# Fitting a nanobody to the helices of a DNA-binding protein

A helical surface that mixes oily side chains with acids and histidines poses a chemical problem. Burying nonpolar carbon generally favors binding, but stripping water from the polar groups beside it costs energy unless the binder supplies new partners. The target here, a helix-turn-helix DNA binding domain protein, offered such a surface.

Target sequence: MHLPGTPGPTLIDIYSALTLEERDALVPHLIGDTSADWLASILRIHGHDVSATTIRTYRRSLRQEGGSSERAA

Starting nanobody (VHH) sequence: EVQLVESGGGVVQPGGSLRLSCAASGFTISRYAMYWYRQAAGIERELIASIGKNGGTYYVDSVKGRFTISRDNSENTMYLQMNSLRAEDTGLYYCASSRGLLRVLLNSGDYWGQGTLVTVSS

Predicted starting complex, target first:
Amino acid sequence: MHLPGTPGPTLIDIYSALTLEERDALVPHLIGDTSADWLASILRIHGHDVSATTIRTYRRSLRQEGGSSERAA
Amino acid sequence: EVQLVESGGGVVQPGGSLRLSCAASGFTISRYAMYWYRQAAGIERELIASIGKNGGTYYVDSVKGRFTISRDNSENTMYLQMNSLRAEDTGLYYCASSRGLLRVLLNSGDYWGQGTLVTVSS
């Protein structure tokens, strides 16, 4: 499984460091409605330095590329 | 045998304070990320606060500024100080632990307590 869209280097690095099971569990949180602040803090607690802004920016890029129903970031 | 035991719940008036404890046995809490969850009636259990191995903390917006998570590694106990309590804080409060990101992402800790009830009523 790969990260959809065009993730930036921080998310690519985090994803690459995860096990297959962790990747499968992470993607729904990244692309879904999970709080960006929560997700960033959980990732940092487990050793993956990332900001909520990075997650919001990635989600915004998916909306622009996907062309599906509109959601606020 | 691994156990997490919550205590400190009770009935309190709005604006009051409670301090919850989560005493761990069978493992060393300093090696785990530790979490507080709460569950109101008819609602899914929600993460409200967490503390990492390095002391980093997270709080959901609804409790930020009012609740403080901490731990005492010498007592192998985690705490949640709850101030300025509101009716919406009523619920069953659980502590949980996880060594792995996977378990947290699946809303599934390695170990869970039985919960302690907090009731905020006027």

Binding was never measured, and every structure and outcome described here was computed. Residues are numbered sequentially along each chain, not by an antibody scheme. A script chose the changes, and each mutant was built from and compared with the working design, meaning the best one so far.

## The three binding loops

The first mutant combined A33G in CDR1, S50R in CDR2 and R99K in CDR3, and its predicted engagement with the target faded. Neither it nor the starting nanobody could be placed reliably on the target, so there were no contacts to explain the decline.

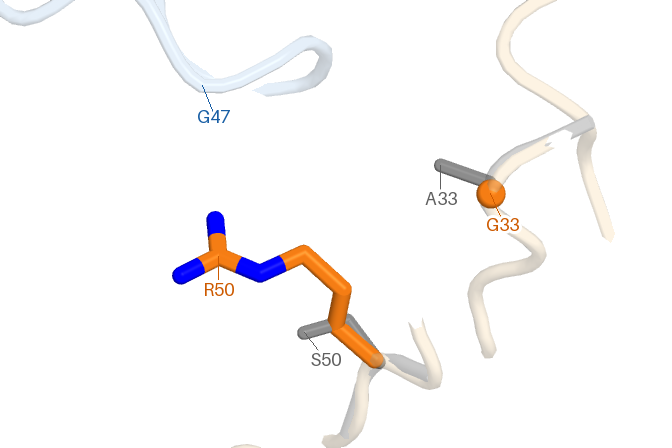
S50R and A33G near target G47, with the old binder laid onto the new pose; old side chains are gray, new ones orange and target residues blue. The close-ups each come from a single predicted structure, whose polar contacts are dashed; the text counts only contacts that most of the models share.

After G100L and L105R, both in CDR3, predicted affinity stood below that of the working design. A flexible glycine had gained bulk and a leucine had given way to a charge, but the binding mode remained uncertain.

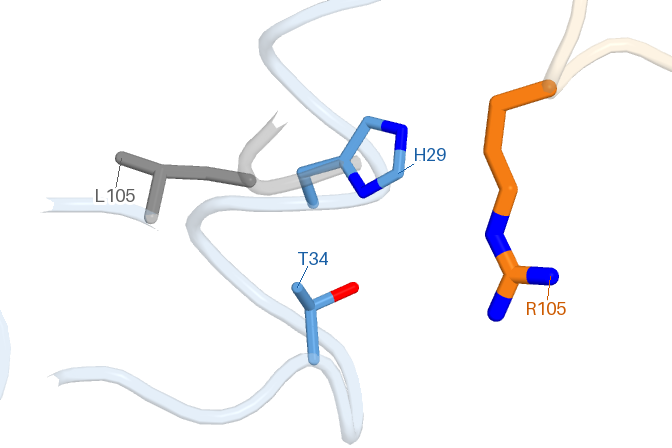
L105R near target H29 and T34, with the old binder laid onto the new pose.

With L101S and L105S present, the binder's hold was expected to loosen. Two small hydroxyl side chains left CDR3 less oily surface to bury, a plausible cause that no dependable structure could confirm.

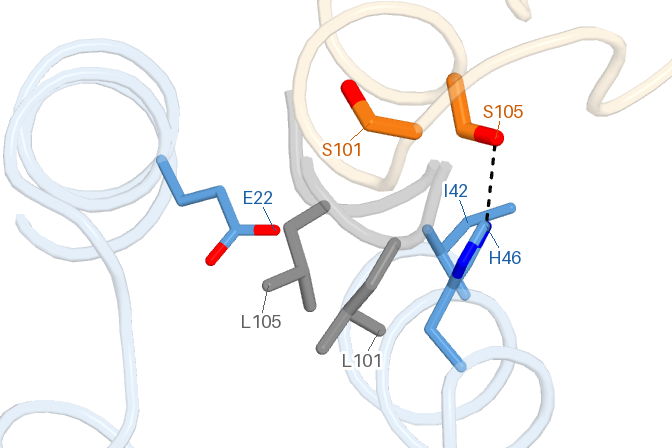
L105S and L101S near target E22, I42 and H46, with the old binder laid onto the new pose.

The mutant carrying G100R and V104F was predicted to engage the target more weakly. Both changes enlarged CDR3 residues, and the binder still had no settled position from which to judge either.

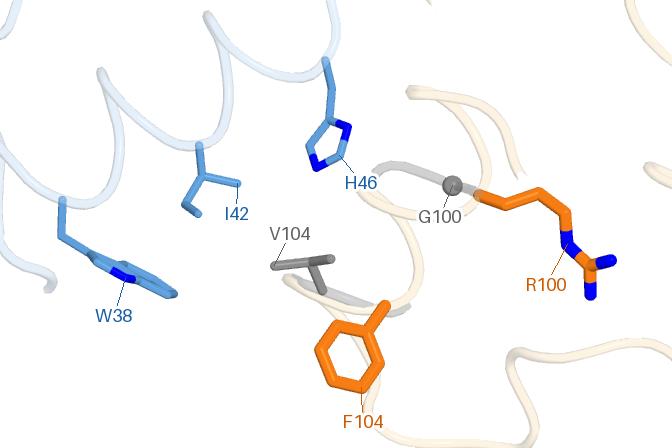
V104F and G100R with target W38, I42 and H46.

Computed affinity after L101Q and V104K fell below the working design's. Polar side chains had again replaced nonpolar ones in CDR3, and the complex stayed unresolved. The starting sequence remained the working design.

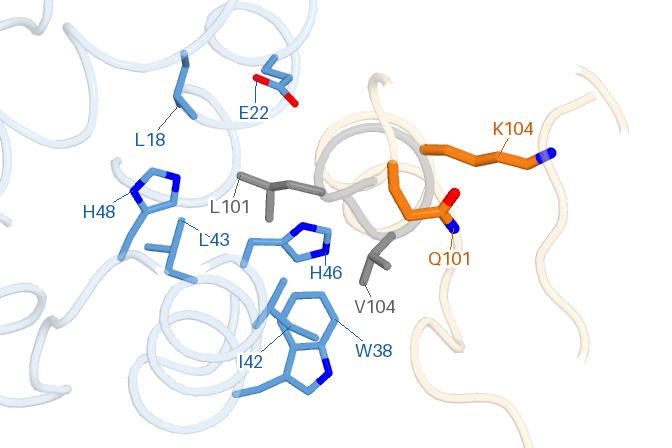
L101Q and V104K among target residues including E22, W38, I42 and H46.

When G100R came with G109L, the modelled hold tightened, and this mutant became the working design. A credible complex emerged, yet binder R100 only grazed target H46, and binder L109 made no lasting contact. Glycine allows unusual backbone freedom, so replacing two may have steadied CDR3. Neither change could claim the gain alone, particularly as G100R had already appeared in a weaker mutant.

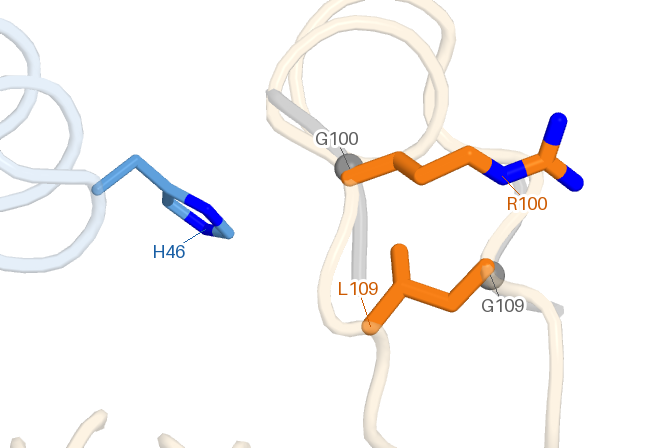
G100R and G109L with target H46.

## The target helix from W38 to H46

The mutant with Y58R in CDR2 and R99G in CDR3 lost much of its predicted engagement. Binder Y58 had rested against target D37, W38 and S41, while binder R99 had brushed target H46. Afterward the complex was uncertain. Losing an aromatic partner for the tryptophan may have mattered, as may the flexibility of a new glycine.

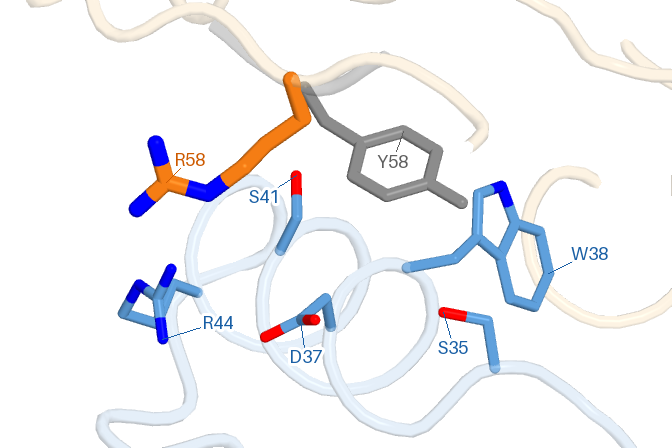
Y58R near target D37, W38 and S41, with the mutant laid onto the earlier design's pose.

Expected affinity after G52L and V104W stood far below that of the working design. Binder G52, in CDR2, had just reached target I45, and binder V104 had nestled against target I42 and H46. The mutant had no trustworthy placement, suggesting that one or both larger side chains lacked room against this helix.

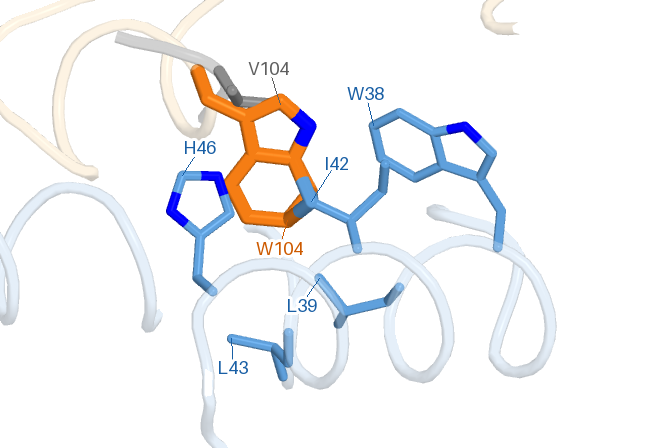
V104W with target W38, L39, I42, L43 and H46.

## CDR3 along the target helix from E21 to H29

With R99Y and L102H in place, the computed hold loosened. Binder Y99 formed a backbone hydrogen bond with target H46, which the arginine had only skimmed, and binder H102 lay against target E21 and E22 as the leucine had. These contacts did not explain the decline, a reminder that an added hydrogen bond need not improve a design.

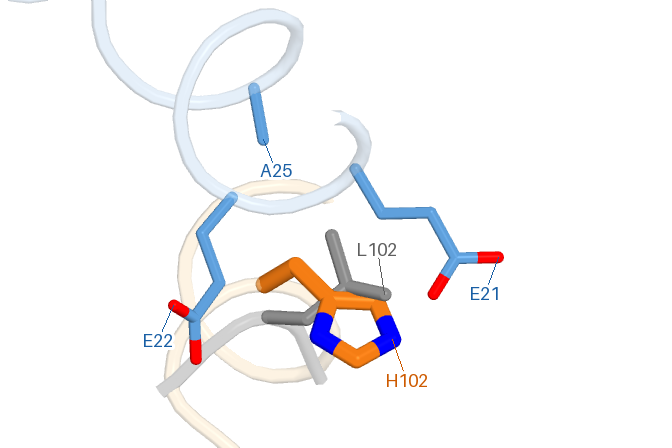
L102H beside target E21, E22 and A25.

Predicted engagement faded sharply in the mutant bearing S98T and L105H. Binder S98 had made only glancing contact with target H46, whereas binder L105 had sat against target A25, L26 and H29, with a backbone hydrogen bond to H29. No reliable complex remained. Putting a polar ring in that leucine's place seemed the likelier cause, though it was not tested alone.

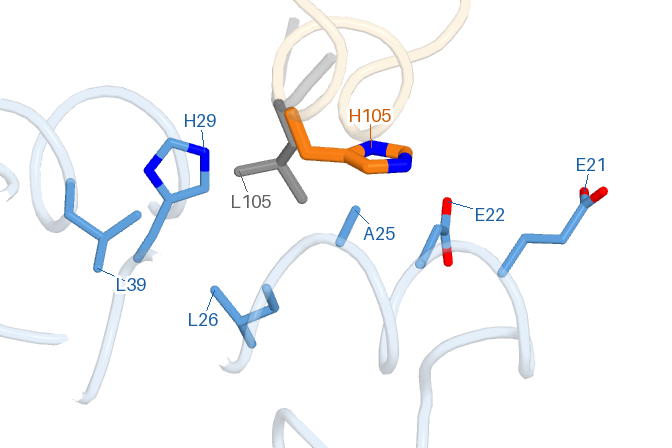
L105H near target A25, L26 and H29, with the mutant laid onto the earlier design's pose.

After L101P, L105Q and L106M, modelled affinity lay far below the working design's. Binder L101 had covered target L43 and H46, binder L105 had occupied its site beside target L26, and binder L106 had leaned on target A25. With all three leucines replaced, the binder could no longer be placed with confidence. Proline may have distorted the loop, and glutamine may have been too polar for its surroundings.

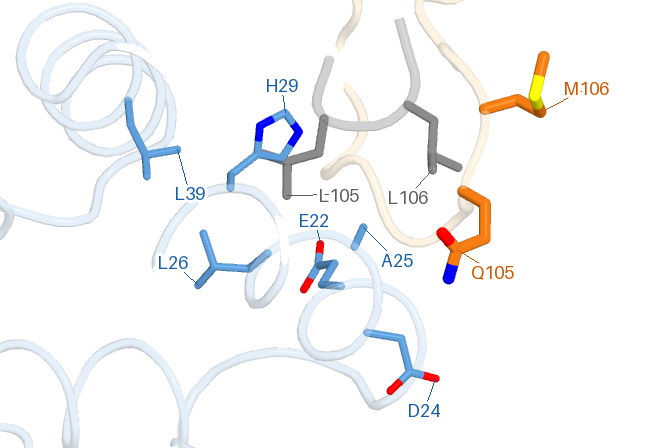
L105Q and L106M near target A25, L26 and H29, with the mutant laid onto the earlier design's pose.

## CDR2 and CDR3 around target W38

Given Y58S, R100N and L105T together, the hold was predicted to loosen greatly. The changes removed the binder's ring beside target W38, its arginine at the edge of target H46 and its leucine against target A25, L26 and H29. The binding mode became unclear, perhaps because short polar side chains could not fill the space left by tyrosine and leucine.

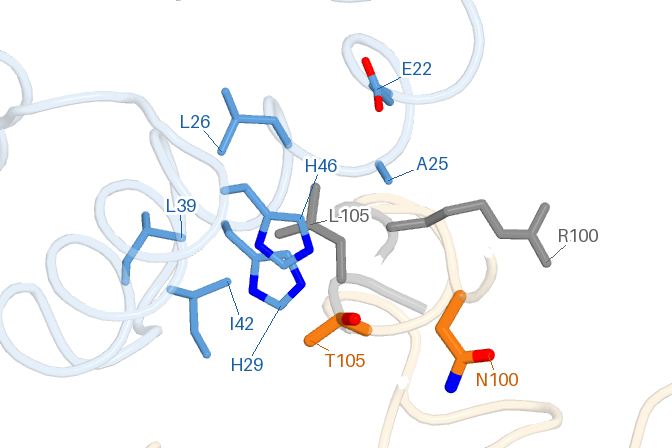
L105T and R100N among target residues including A25, L26, H29 and H46.

The mutant with G56A and V104I showed much stronger predicted engagement and became the working design. In CDR2, binder A56 met target I45, where glycine had made no steady contact. Binder I104 lay against target W38 and I42, whereas valine had met I42 and H46. Elsewhere, binder L101 gained a backbone hydrogen bond to target H46, and binder Y58 lost contact with target D37. Each change added just one carbon, so the pair probably improved the nonpolar fit without crowding it, although their shares could not be separated.

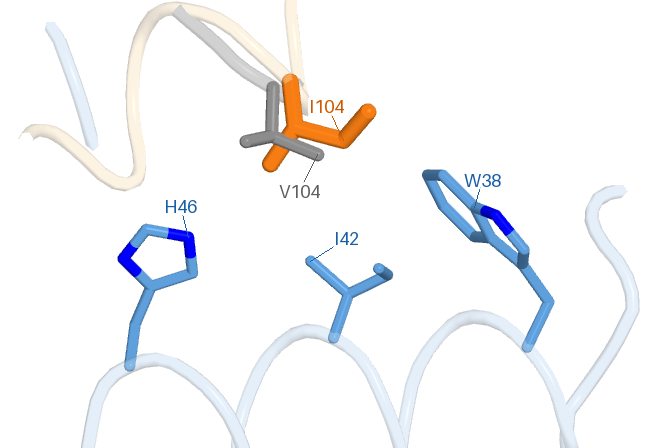
V104I with target W38, I42 and H46.

Predicted affinity after R100S and L105S stood far below that of the new working design. Binder R100 had lightly touched target E21 and H46, while binder L105 had kept its contacts with target A25, L26 and H29. The mutant found no convincing position. Loss of the leucine was again the likelier explanation, though the arginine may also have helped shape the loop.

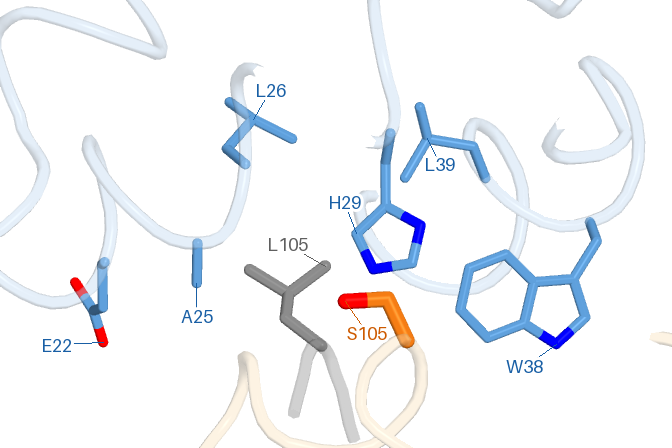
L105S near target A25, L26 and H29, with the mutant laid onto the earlier design's pose.

## Between the target's glutamates and H46

With L102D, L106N and S108N in CDR3, the expected hold loosened greatly. Binder D102 stayed against target E21 and E22 but brought a negative charge close to that of E22. Binder N106 scarcely reached target A25, on which the leucine had rested, and binder residue 108 made no steady contact in either form.

The interface also shifted. Binder A56 left target I45, and binder I104 traded target W38 for H46. Binder L101 lost its hydrogen bond to target H46 while gaining contact with target E22, and binder L105 reached target W38. Charge repulsion or the lost contacts might have contributed to the decline.

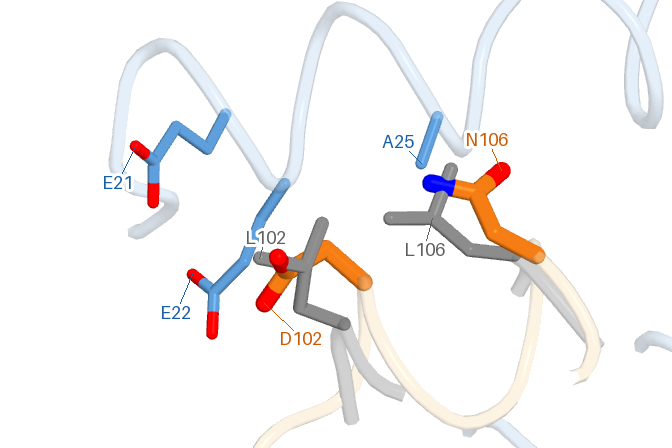
L102D and L106N beside target E21, E22 and A25.

The mutant combining Y35R, R99L and L101I was computed to engage far more weakly. All three original binder residues had met target H46: Y35 through a hydrogen bond from CDR1, R99 marginally, and L101 through both close contact and a backbone hydrogen bond. That leucine had also covered target L43. No dependable arrangement survived, which suggested that the group around the histidine mattered, without singling out one member.

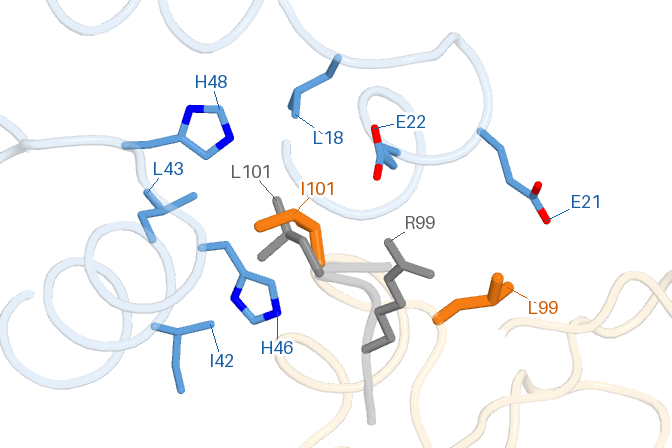
L101I and R99L among target residues including L18, E22, L43 and H46.

After R31D, L102D and L106N, predicted affinity stood above the working design's, and all three changes were carried forward. Binder residue 31, in CDR1, made no steady contact before or after. As in the earlier mutant, binder D102 lay against target E21 and E22 despite the like charge, and binder N106 only grazed target A25. Binder L101 lost its hydrogen bond to target H46 but spread onto target L18 and E22, while binder L105 added target W38.

The two mutants sharing L102D and L106N had the same parent and differed only in carrying S108N or R31D. The shared pair was therefore tolerable in at least one setting, and either R31D helped, S108N hurt, or both. This mutant kept binder A56 on target I45, but direct contacts did not explain how those outlying positions acted.

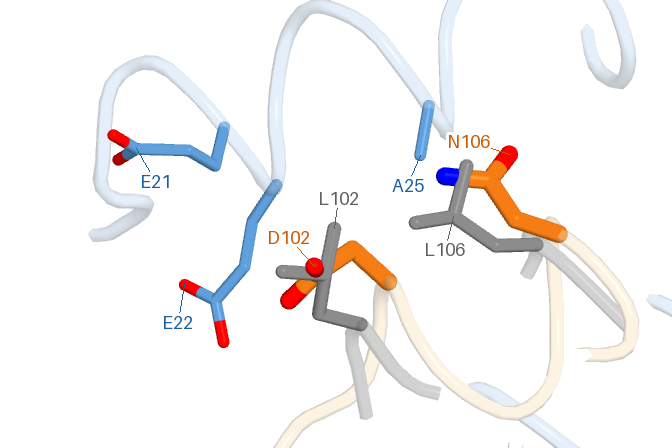
L102D and L106N with target E21, E22 and A25.

With G52R and L101D present, the modelled hold loosened greatly. Binder G52 had sat at the edge of target I45, and binder L101 had spanned target L18, E22, L43 and H46. The complex became uncertain. An aspartate among leucines and beside a glutamate was probably unfavorable, and the arginine may have crowded CDR2.

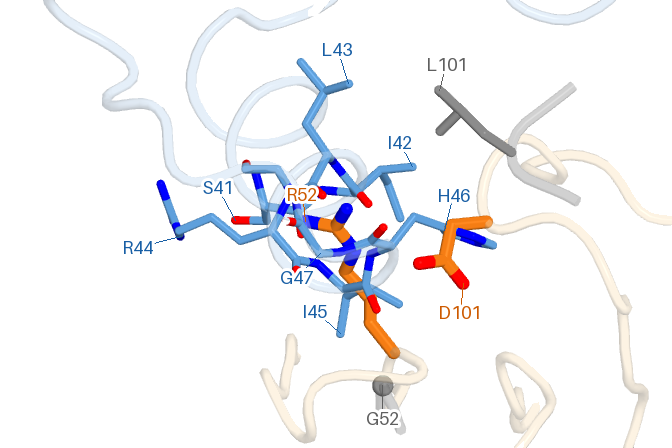
L101D and G52R near target L43, I45 and H46, with the mutant laid onto the earlier design's pose.

## The whole interface

The best design carried R31D, G56A, G100R, L102D, V104I, L106N and G109L. It was predicted to bind far better than the starting nanobody, through a confidently modelled interface.

Final sequence: EVQLVESGGGVVQPGGSLRLSCAASGFTISDYAMYWYRQAAGIERELIASIGKNGATYYVDSVKGRFTISRDNSENTMYLQMNSLRAEDTGLYYCASSRRLDRILNNSLDYWGQGTLVTVSS

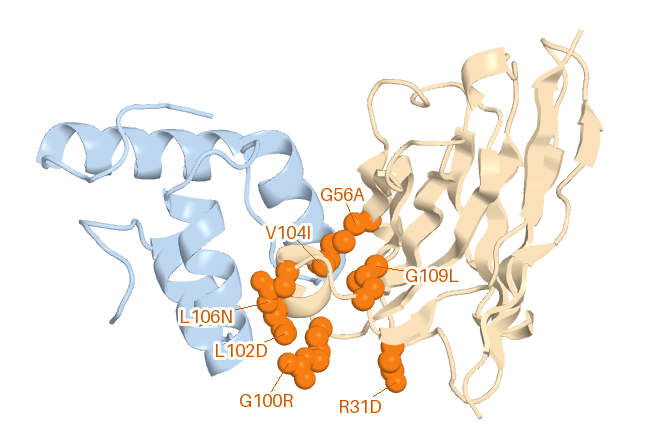
The final complex, with the target pale blue, the binder pale orange and side chains that differ from the start as orange spheres.

For this target, the predictions favored medium-sized aliphatic side chains at the heart of CDR3. Binder L101 covered target L18, E22, L43 and H46, and binder I104 met target I42. Binder L105 lay against target A25, L26, H29 and W38, with a backbone hydrogen bond to H29. Around this core they favored an aromatic ring, binder Y58, against target W38 and S41, and small residues, binder S50 and A56, against target I45. Target H46 was met by the small binder A33 and a hydrogen bond from binder Y35. Binder positions 102 and 106 could accept polar residues, depending on the rest of the sequence.

The predictions disfavored mutants with polar or charged residues at binder positions 101 and 105, aromatic rings or lysine at 104, bulky residues at 52, or the loss of tyrosine at 35 or 58. Because changes always came in groups, each preference was an inference. Taken together, they favored keeping the central leucines and extending nonpolar contact in small steps.